Mutations in an antibody Fv against IscX

The target is the Fe-S cluster assembly protein IscX from Bacteroidota: MNHFEPPIKWSDHEDVAMALYEKFGDDFTEAKIYRIRFTELIDWVLSLPNFEGTREQANEGHLEQIQAKWVYEWRDNQ

The starting antibody Fv is: VH: QVQLVQSGAEVKKPGASVKVSCKAFGYTFTNYLIHWVRQAPGQGLEWVGWIDFNSGETNYAQKFQGRVTMTRDTSISTAYMELSRLRSDDTAVYYCARLGIFDEDEHIWGQGTMVTVSS VL: DIQMTQSPSSVSASVGDRVTIACRASESTIGILNWYQQRPGKAPQLLIYAASLLKSGVPSRFSGSGSGTDFTLTINSLQPEDFATYYCQQSDDGFWTFGGGTKLEIK

A model of the two together, with the target as the first chain:
Amino acid sequence: MNHFEPPIKWSDHEDVAMALYEKFGDDFTEAKIYRIRFTELIDWVLSLPNFEGTREQANEGHLEQIQAKWVYEWRDNQ
Amino acid sequence: QVQLVQSGAEVKKPGASVKVSCKAFGYTFTNYLIHWVRQAPGQGLEWVGWIDFNSGETNYAQKFQGRVTMTRDTSISTAYMELSRLRSDDTAVYYCARLGIFDEDEHIWGQGTMVTVSS
Amino acid sequence: DIQMTQSPSSVSASVGDRVTIACRASESTIGILNWYQQRPGKAPQLLIYAASLLKSGVPSRFSGSGSGTDFTLTINSLQPEDFATYYCQQSDDGFWTFGGGTKLEIK
Repeated sequence: MNHFEPPIKWSDHEDVAMALYEKFGDDFTEAKIYRIRFTELIDWVLSLPNFEGTREQANEGHLEQIQAKWVYEWRDNQ
Repeated sequence: QVQLVQSGAEVKKPGASVKVSCKAFGYTFTNYLIHWVRQAPGQGLEWVGWIDFNSGETNYAQKFQGRVTMTRDTSISTAYMELSRLRSDDTAVYYCARLGIFDEDEHIWGQGTMVTVSS
Repeated sequence: DIQMTQSPSSVSASVGDRVTIACRASESTIGILNWYQQRPGKAPQLLIYAASLLKSGVPSRFSGSGSGTDFTLTINSLQPEDFATYYCQQSDDGFWTFGGGTKLEIK
């Protein structure tokens, strides 16, 4: 049972990536993670529970780092 | 269509500064970084840094820390790169670019700005 | 910062040949490794992202492989339009590093 989780923001790349890995699981493979559309990844992060951020605060740098950390999380759990 | 148009060529003496502009035309600056990349004559690509056009956040290559400042003016859709204490080995074409890595991203390069540093 | 070393610095090959270009990172990271093509007088174009994923519209004769510190770009059945300089590039923690480039000359 999860403890109450603190808010996460666009700059919390590791926490966002862990949340995405938990949501999508092992079947969302490394290749799929790197092929996500820019706007899809923004929408998915904005919809995470306890995420506190706006679409305007997203940028390619945050999204690239989130992707890289999500791939790392996926790899680490294989 | 998005286009990036850069300011014209500059000739500078060692020790001076140069400020290159990069104006965007067309739809969308939202969520994109503007990268600055230089290429000395006959040489390879060298990343200088990026600026987040919305927030003004920057990242600079270590080589340029302390000499480069990237800014933007959102009211005129223009990004700037200023390089100070110029030396002859700063002679290069300086490009601004939108370089997303997502599969659907269109890479957009400015036409380049030649900066010549000669004593 | 990560340093990227490409080899060879140049290569001459014939149309139809298989060419392999190597890129070595100074350390293993969680970064993203990409490959770019720059034709003379043109802006660089992305060929391969994330080591092995072909950008849409890039011919299938291009492929990438590798992980950790060692990466390769392979061109099968070299074509005349493949005359260009090739760069590896790593994005790590918001910092970009280009390799020194490999100039491919067609005999």

The site is mostly helical, combining acidic target residues (Glu60, Glu64), aromatic ones (Tyr34, Phe38, Tyr72), the polar Asn59 and Gln65, and the basic Lys69. All structures and binding effects here are predictions, not measurements. Numbering is sequential along each chain, and each variant is built on and compared with the parent, the best design so far.

1. Light-chain I30Y replaces an isoleucine lying against target Ala68 and Tyr72. Is it expected to increase affinity? Yes, an increase is expected, and this variant becomes the parent. The tyrosine rests against target Lys69 and Tyr72, where a ring with a polar tip plausibly suits both a charged and an aromatic neighbour.

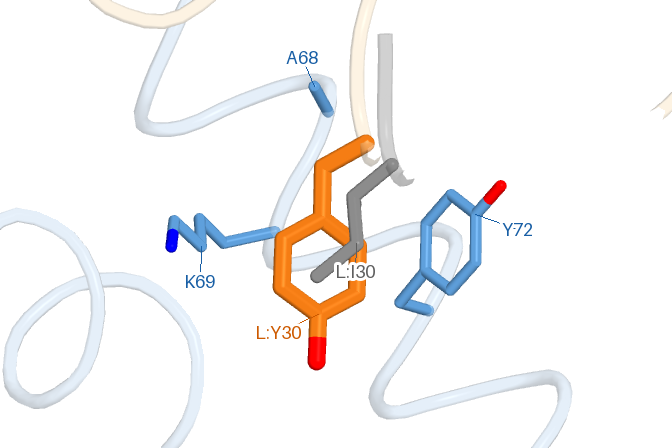
Light-chain I30Y, with the old side chain gray, the new one orange, and target Ala68, Lys69 and Tyr72 blue. Dashes in these pictures mark polar contacts in a single prediction; some don't hold up in repeat predictions, and the text doesn't count them.

2. Heavy-chain G100H/light-chain I32Y changes a glycine that grazes target Glu60 and an isoleucine that contacts target Tyr34, Glu64 and Ala68. Is this variant a poorer predicted binder than the parent? Yes, it is predicted to be far poorer. No reliable bound structure emerges. Both side chains grow and may crowd the interface, but neither can be blamed individually.

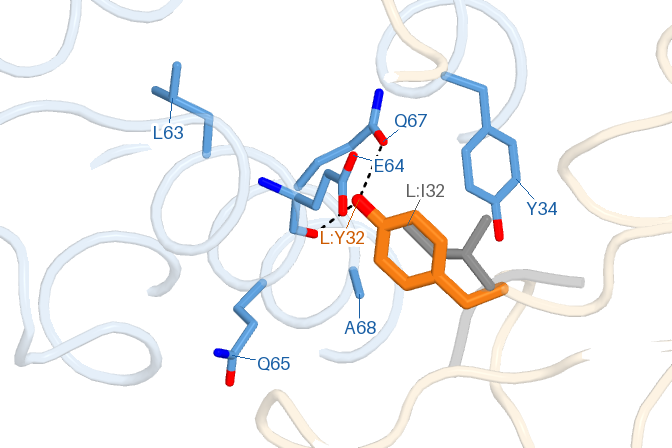
Light-chain I32Y with target Tyr34, Leu63, Glu64, Gln65, Gln67 and Ala68.

3. Light-chain D93I replaces an aspartate that only brushes target Gln65. Does it weaken or strengthen predicted binding? It weakens it. The isoleucine settles against Gln65 and heavy-chain Phe102 reaches target Arg37, while heavy-chain Asp52 loses its packing against target Asn59. A hydrophobic group probably suits this polar spot poorly, even with closer contact.

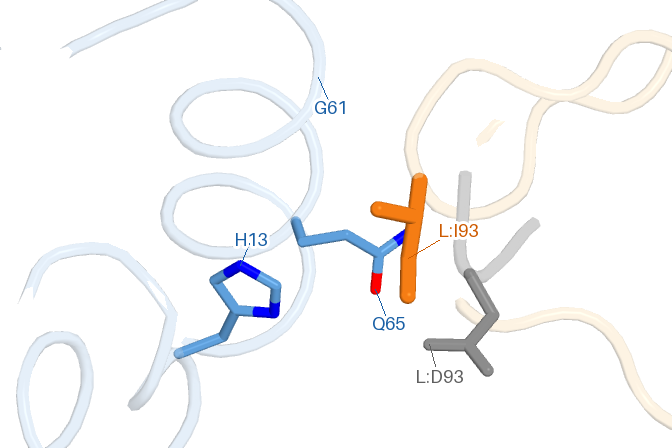
Light-chain D93I with target His13, Gly61 and Gln65.

4. Heavy-chain Y32L removes a ring that rests on target Phe38 and Glu60. Does it cost any modelled binding? Yes, a loss is predicted. The leucine scarcely reaches Glu60, and heavy-chain Asn31 loses its backbone hydrogen bond to that residue. Although heavy-chain Phe29 now contacts target Phe38, the tyrosine may be needed to seat the loop.

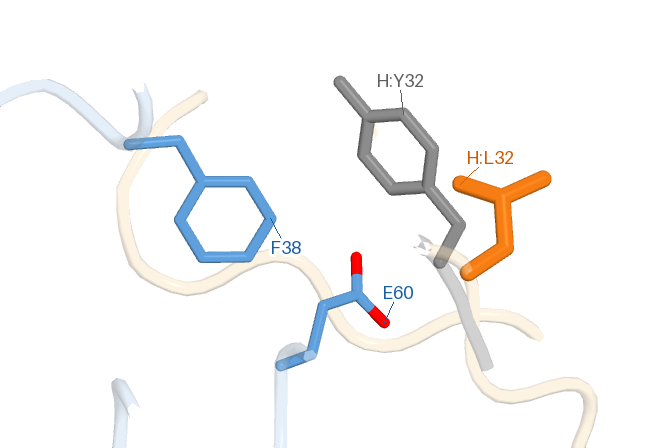
Heavy-chain Y32L with target Phe38 and Glu60.

5. Light-chain Y30D puts an acid in place of the ring against target Lys69 and Tyr72. Does predicted binding survive intact? Yes, essentially intact, and the parent stays. The aspartate keeps both contacts and forms a salt bridge with Lys69, but sits near the like charge of target Glu14. The bridge may offset that repulsion and the missing ring.

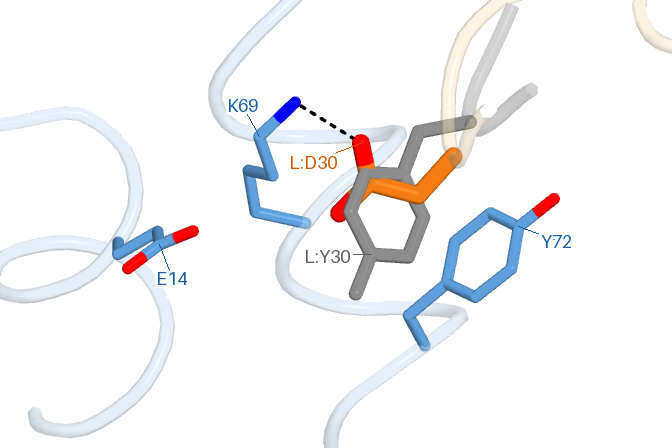
Light-chain Y30D with target Glu14, Lys69 and Tyr72.

6. Heavy-chain F102W/light-chain G94H alters a phenylalanine nestled among target Phe38, Leu41, Leu63 and Gln67, and a glycine that skims target Gln65. In which direction, if any, does computed binding move? Sharply downward. The antibody cannot be placed with confidence. Tryptophan may overfill its niche, or histidine may distort its loop; the pair leaves this unresolved.

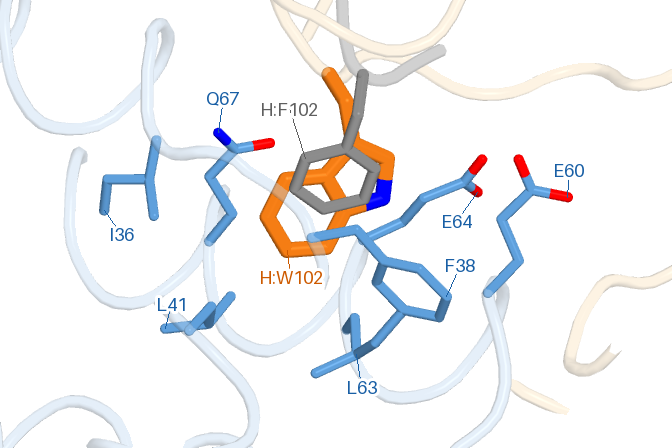
Heavy-chain F102W with target Ile36, Phe38, Leu41, Glu60, Leu63, Glu64 and Gln67.

7. Light-chain Y49W enlarges a framework tyrosine in marginal contact with target Tyr34 and Arg35. Is it expected to raise affinity? No; a decrease is expected. The tryptophan leans on Tyr34 and light-chain Asp93 gains a backbone hydrogen bond to target Gln65. However, the backbone bond between heavy-chain Asn31 and target Glu60 disappears, as in variant 4, which may outweigh those gains.

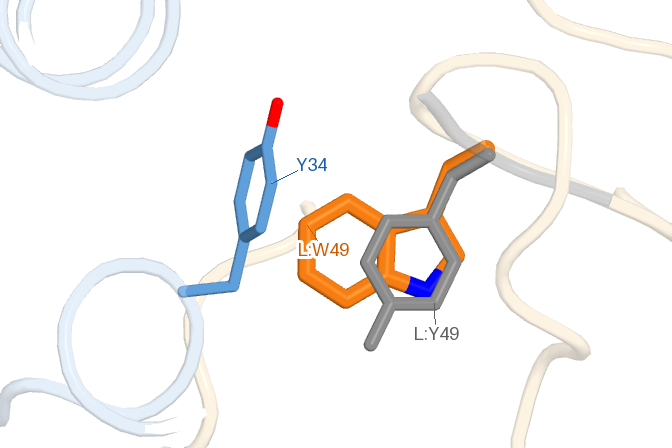
Light-chain Y49W with target Tyr34, the old binder laid onto the new pose.

8. Heavy-chain L33N replaces a leucine that contacts target Asn59 and Glu60 and hydrogen-bonds to Glu60 through its backbone. Is this variant a poorer predicted binder than the parent? Yes, it is modelled as poorer. Asparagine keeps both interactions with Glu60 but loses Asn59, suggesting that leucine's nonpolar packing there matters.

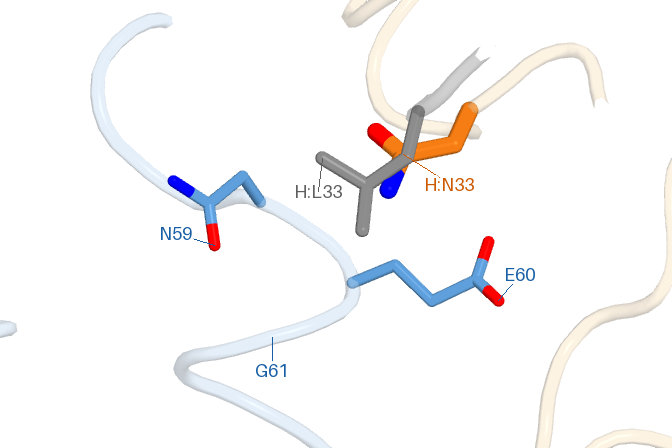
Heavy-chain L33N with target Asn59, Glu60 and Gly61.

9. Light-chain Y30F removes the hydroxyl from the tyrosine against target Lys69 and Tyr72. Does it weaken or strengthen modelled binding? It weakens it. The ring keeps both contacts, though light-chain Ile32 loses target Ala68. Since tyrosine and aspartate both outperform phenylalanine and isoleucine here, a polar group seems to matter more than the ring.

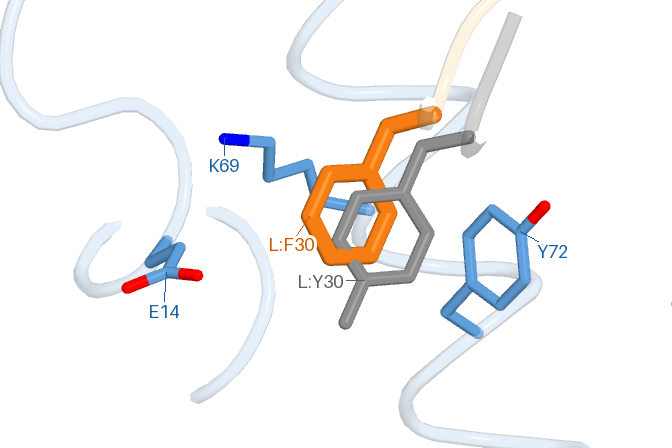
Light-chain Y30F with target Glu14, Lys69 and Tyr72.

10. Heavy-chain N54K replaces an asparagine hydrogen-bonded to the backbone of target Glu56. Does it cost any predicted binding? Yes, a loss is expected. The lysine lies against Glu56 with neither that bond nor a salt bridge, and contacts elsewhere rearrange. An opposite charge nearby apparently does not make up for a well-placed hydrogen bond.

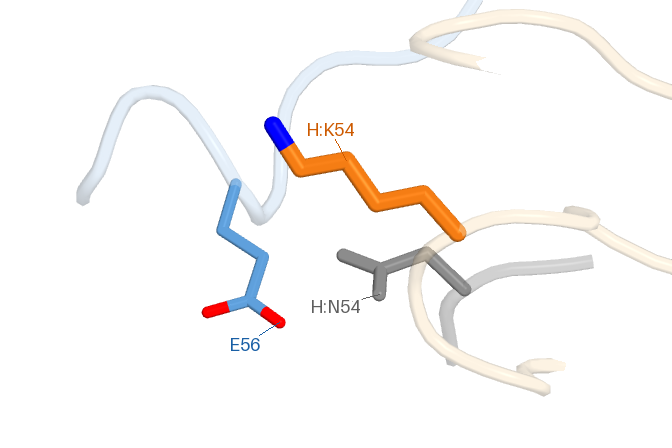
Heavy-chain N54K with target Glu56.

11. Light-chain D93T/W96R changes residues that lightly touch target Gln65 and Glu64, respectively. Does computed binding survive intact? No, it is predicted to weaken greatly. With no dependable bound structure, contacts cannot explain the loss. The pair adds net positive charge, so that alone seems insufficient against this acidic target.

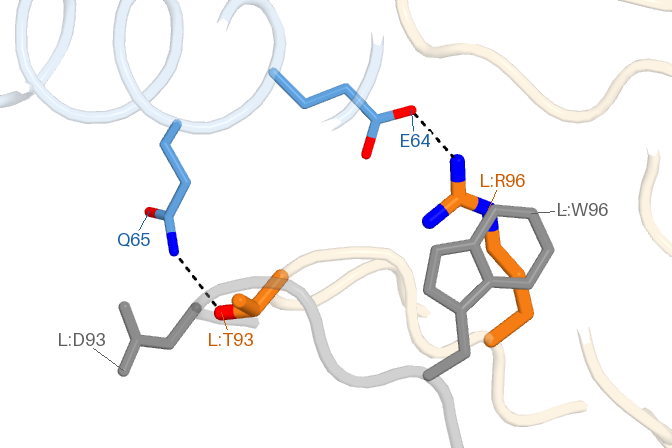
Light-chain D93T/W96R with target Glu64 and Gln65.

12. Light-chain W96Y shrinks the tryptophan that just reaches target Glu64. Which way, if at all, does predicted binding move? Upward, and this variant becomes the parent. The tyrosine only grazes target Gly61 and Glu64. Heavy-chain Ile101 gains contact with target Tyr34 and a backbone hydrogen bond to target Glu64, which loses its bond to light-chain Ser91. The smaller ring may let the heavy-chain loop settle, although similar shifts bring no benefit in variant 5.

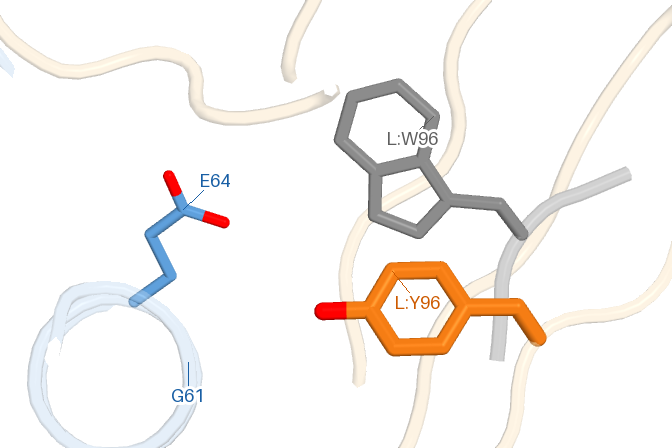
Light-chain W96Y with target Gly61 and Glu64.

13. Heavy-chain G100I adds a branched side chain where glycine hardly meets target Glu60 and Glu64. Is it expected to increase affinity? No; a decrease is expected. The isoleucine presses against both acids, while heavy-chain Ile101 loses target Tyr34 and light-chain Thr29 loses its backbone hydrogen bond to target Tyr72. Bulk here probably displaces useful contacts, consistent with variant 2.

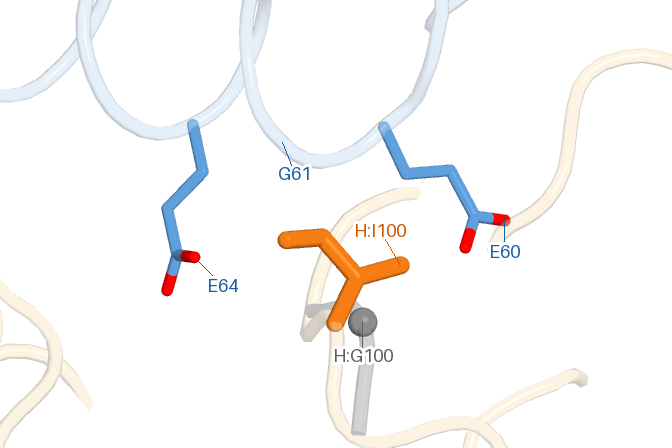
Heavy-chain G100I with target Glu60, Gly61 and Glu64.

14. Light-chain T29E/S91D changes a threonine whose backbone bonds to target Tyr72 and a serine that brushes target Gln65. Is this variant a poorer predicted binder than the parent? No, it is modelled as about equivalent, and the parent stays. Light-chain Glu29 makes no lasting contact, while light-chain Asp91 hydrogen-bonds to Gln65 close to target Glu64. That bond may balance the repulsion and the polar contacts lost at target Lys69 and His13.

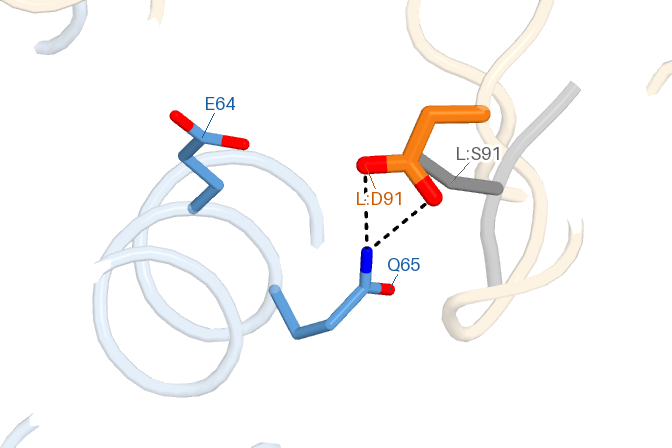
Light-chain S91D with target Glu64 and Gln65.

15. Heavy-chain L33E/D52P replaces the leucine that contacts target Asn59 and bonds through its backbone to target Glu60, plus an aspartate hydrogen-bonded to Asn59. Does the pair weaken or strengthen predicted binding? It weakens it severely. No trustworthy complex results. Repulsion from Glu60 and a proline unable to supply the aspartate's bond are both plausible causes.

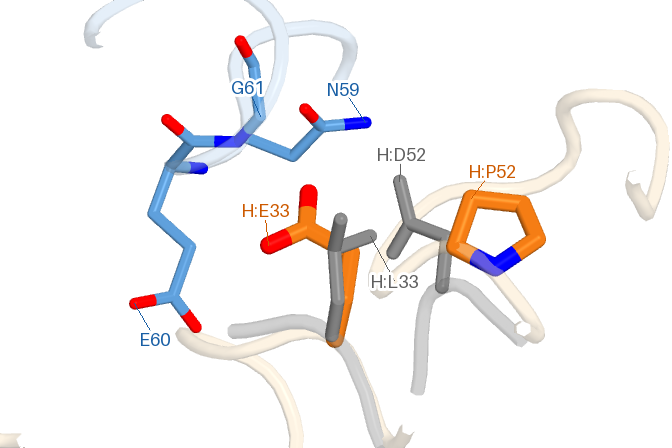
Heavy-chain L33E/D52P laid onto the parent's pose, with target Asn59, Glu60 and Gly61.

16. Light-chain G94S replaces a glycine with no persistent target contact in this parent. Does it cost any modelled binding? No, predicted binding holds, and the parent stays. Serine likewise makes no stable contact, though light-chain Ser91 gains a hydrogen bond to target Gln65. There seems to be room for a small side chain.

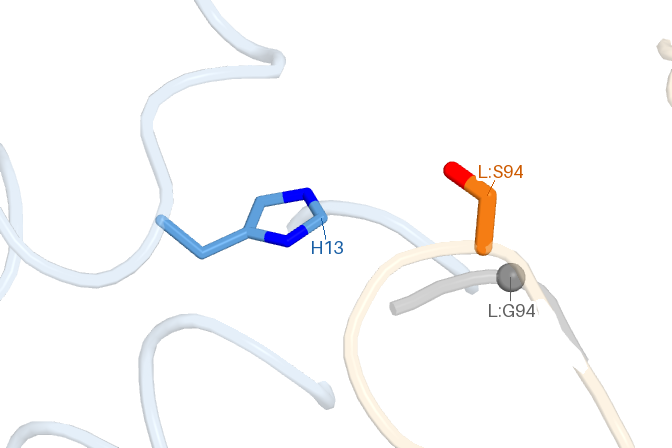
Light-chain G94S with target His13.

17. Heavy-chain F29E/I101V changes a phenylalanine with no lasting target contact and an isoleucine that lies against target Tyr34 and Glu64, bonding to the latter through its backbone. Does predicted binding survive intact? Yes, and it is expected to improve, making this variant the parent. The glutamate makes no stable contact, and the valine keeps only the backbone bond. Heavy-chain Phe102 trades target Arg37 for target Tyr34 and a backbone bond to Glu64, while heavy-chain Glu106 replaces heavy-chain Asn31 against target Phe38. The smaller valine may permit this repacking, but neither mutation is tested alone.

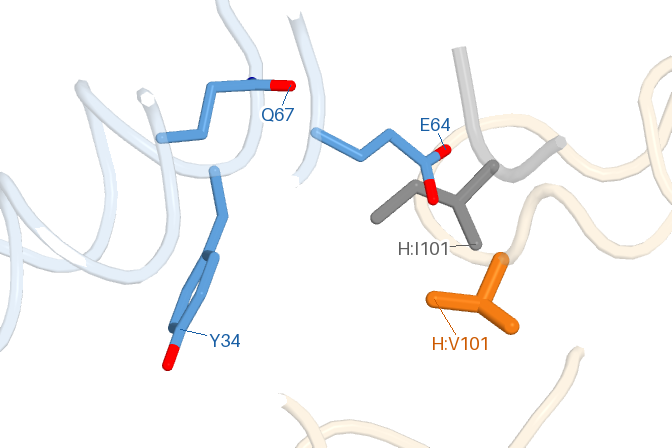
Heavy-chain I101V with target Tyr34, Glu64 and Gln67.

18. Light-chain D92W replaces an aspartate salt-bridged to target Lys69. In which direction, if any, does computed binding change? Steeply downward. The tryptophan contacts target Ala68, Lys69 and Tyr72 and makes a backbone bond to Lys69, but the antibody shifts. Heavy-chain Phe102 loses its bond to target Glu64, and heavy-chain Glu106 leaves target Phe38. Variant 14 tolerates losing the same salt bridge, so displacement by the large ring is the likelier cause.

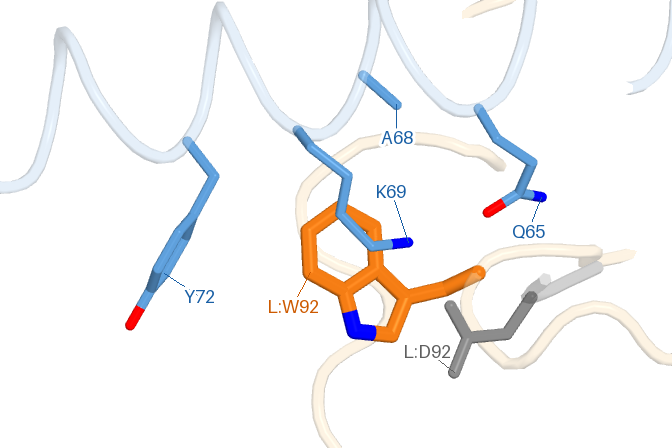
Light-chain D92W with target Gln65, Ala68, Lys69 and Tyr72.

The best design is variant 17, carrying light-chain I30Y/W96Y and heavy-chain F29E/I101V. It has a confidently modelled interface and is predicted to bind far better than the start. Its sequence is: VH: QVQLVQSGAEVKKPGASVKVSCKAFGYTETNYLIHWVRQAPGQGLEWVGWIDFNSGETNYAQKFQGRVTMTRDTSISTAYMELSRLRSDDTAVYYCARLGVFDEDEHIWGQGTMVTVSS VL: DIQMTQSPSSVSASVGDRVTIACRASESTYGILNWYQQRPGKAPQLLIYAASLLKSGVPSRFSGSGSGTDFTLTINSLQPEDFATYYCQQSDDGFYTFGGGTKLEIK

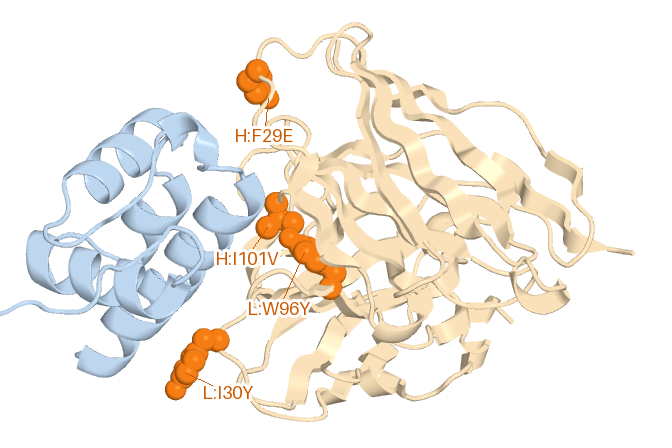
The final complex, with the target pale blue, the binder pale orange, and side chains that differ from the start as orange spheres.

In the heavy chain, the predictions favor backbone hydrogen bonds from Asn31 and Leu33 to target Glu60, and from Val101 and Phe102 to target Glu64. Heavy-chain Arg98 adds a salt bridge to target Glu60. The preferred heavy-chain side chains are an aromatic Tyr32, a nonpolar Leu33 against target Asn59, and a hydrogen-bonding Asn54, with glycine kept at position 100. Heavy-chain Asp52 and Phe102 also carry contacts but are never changed alone, and heavy-chain Glu29 and Val101 are supported only as a pair.

In the light chain, the predictions favor tyrosine or aspartate at position 30 beside target Lys69 and Tyr72, small acids at 92 and 93 near that lysine, and tyrosine over tryptophan at 49 and 96. They disfavor bulk at heavy-chain 100 and light-chain 92, and purely hydrophobic side chains at light-chain 30 and 93. Extra local contact is best avoided when it comes at the expense of the backbone bonds to the target's two central glutamates.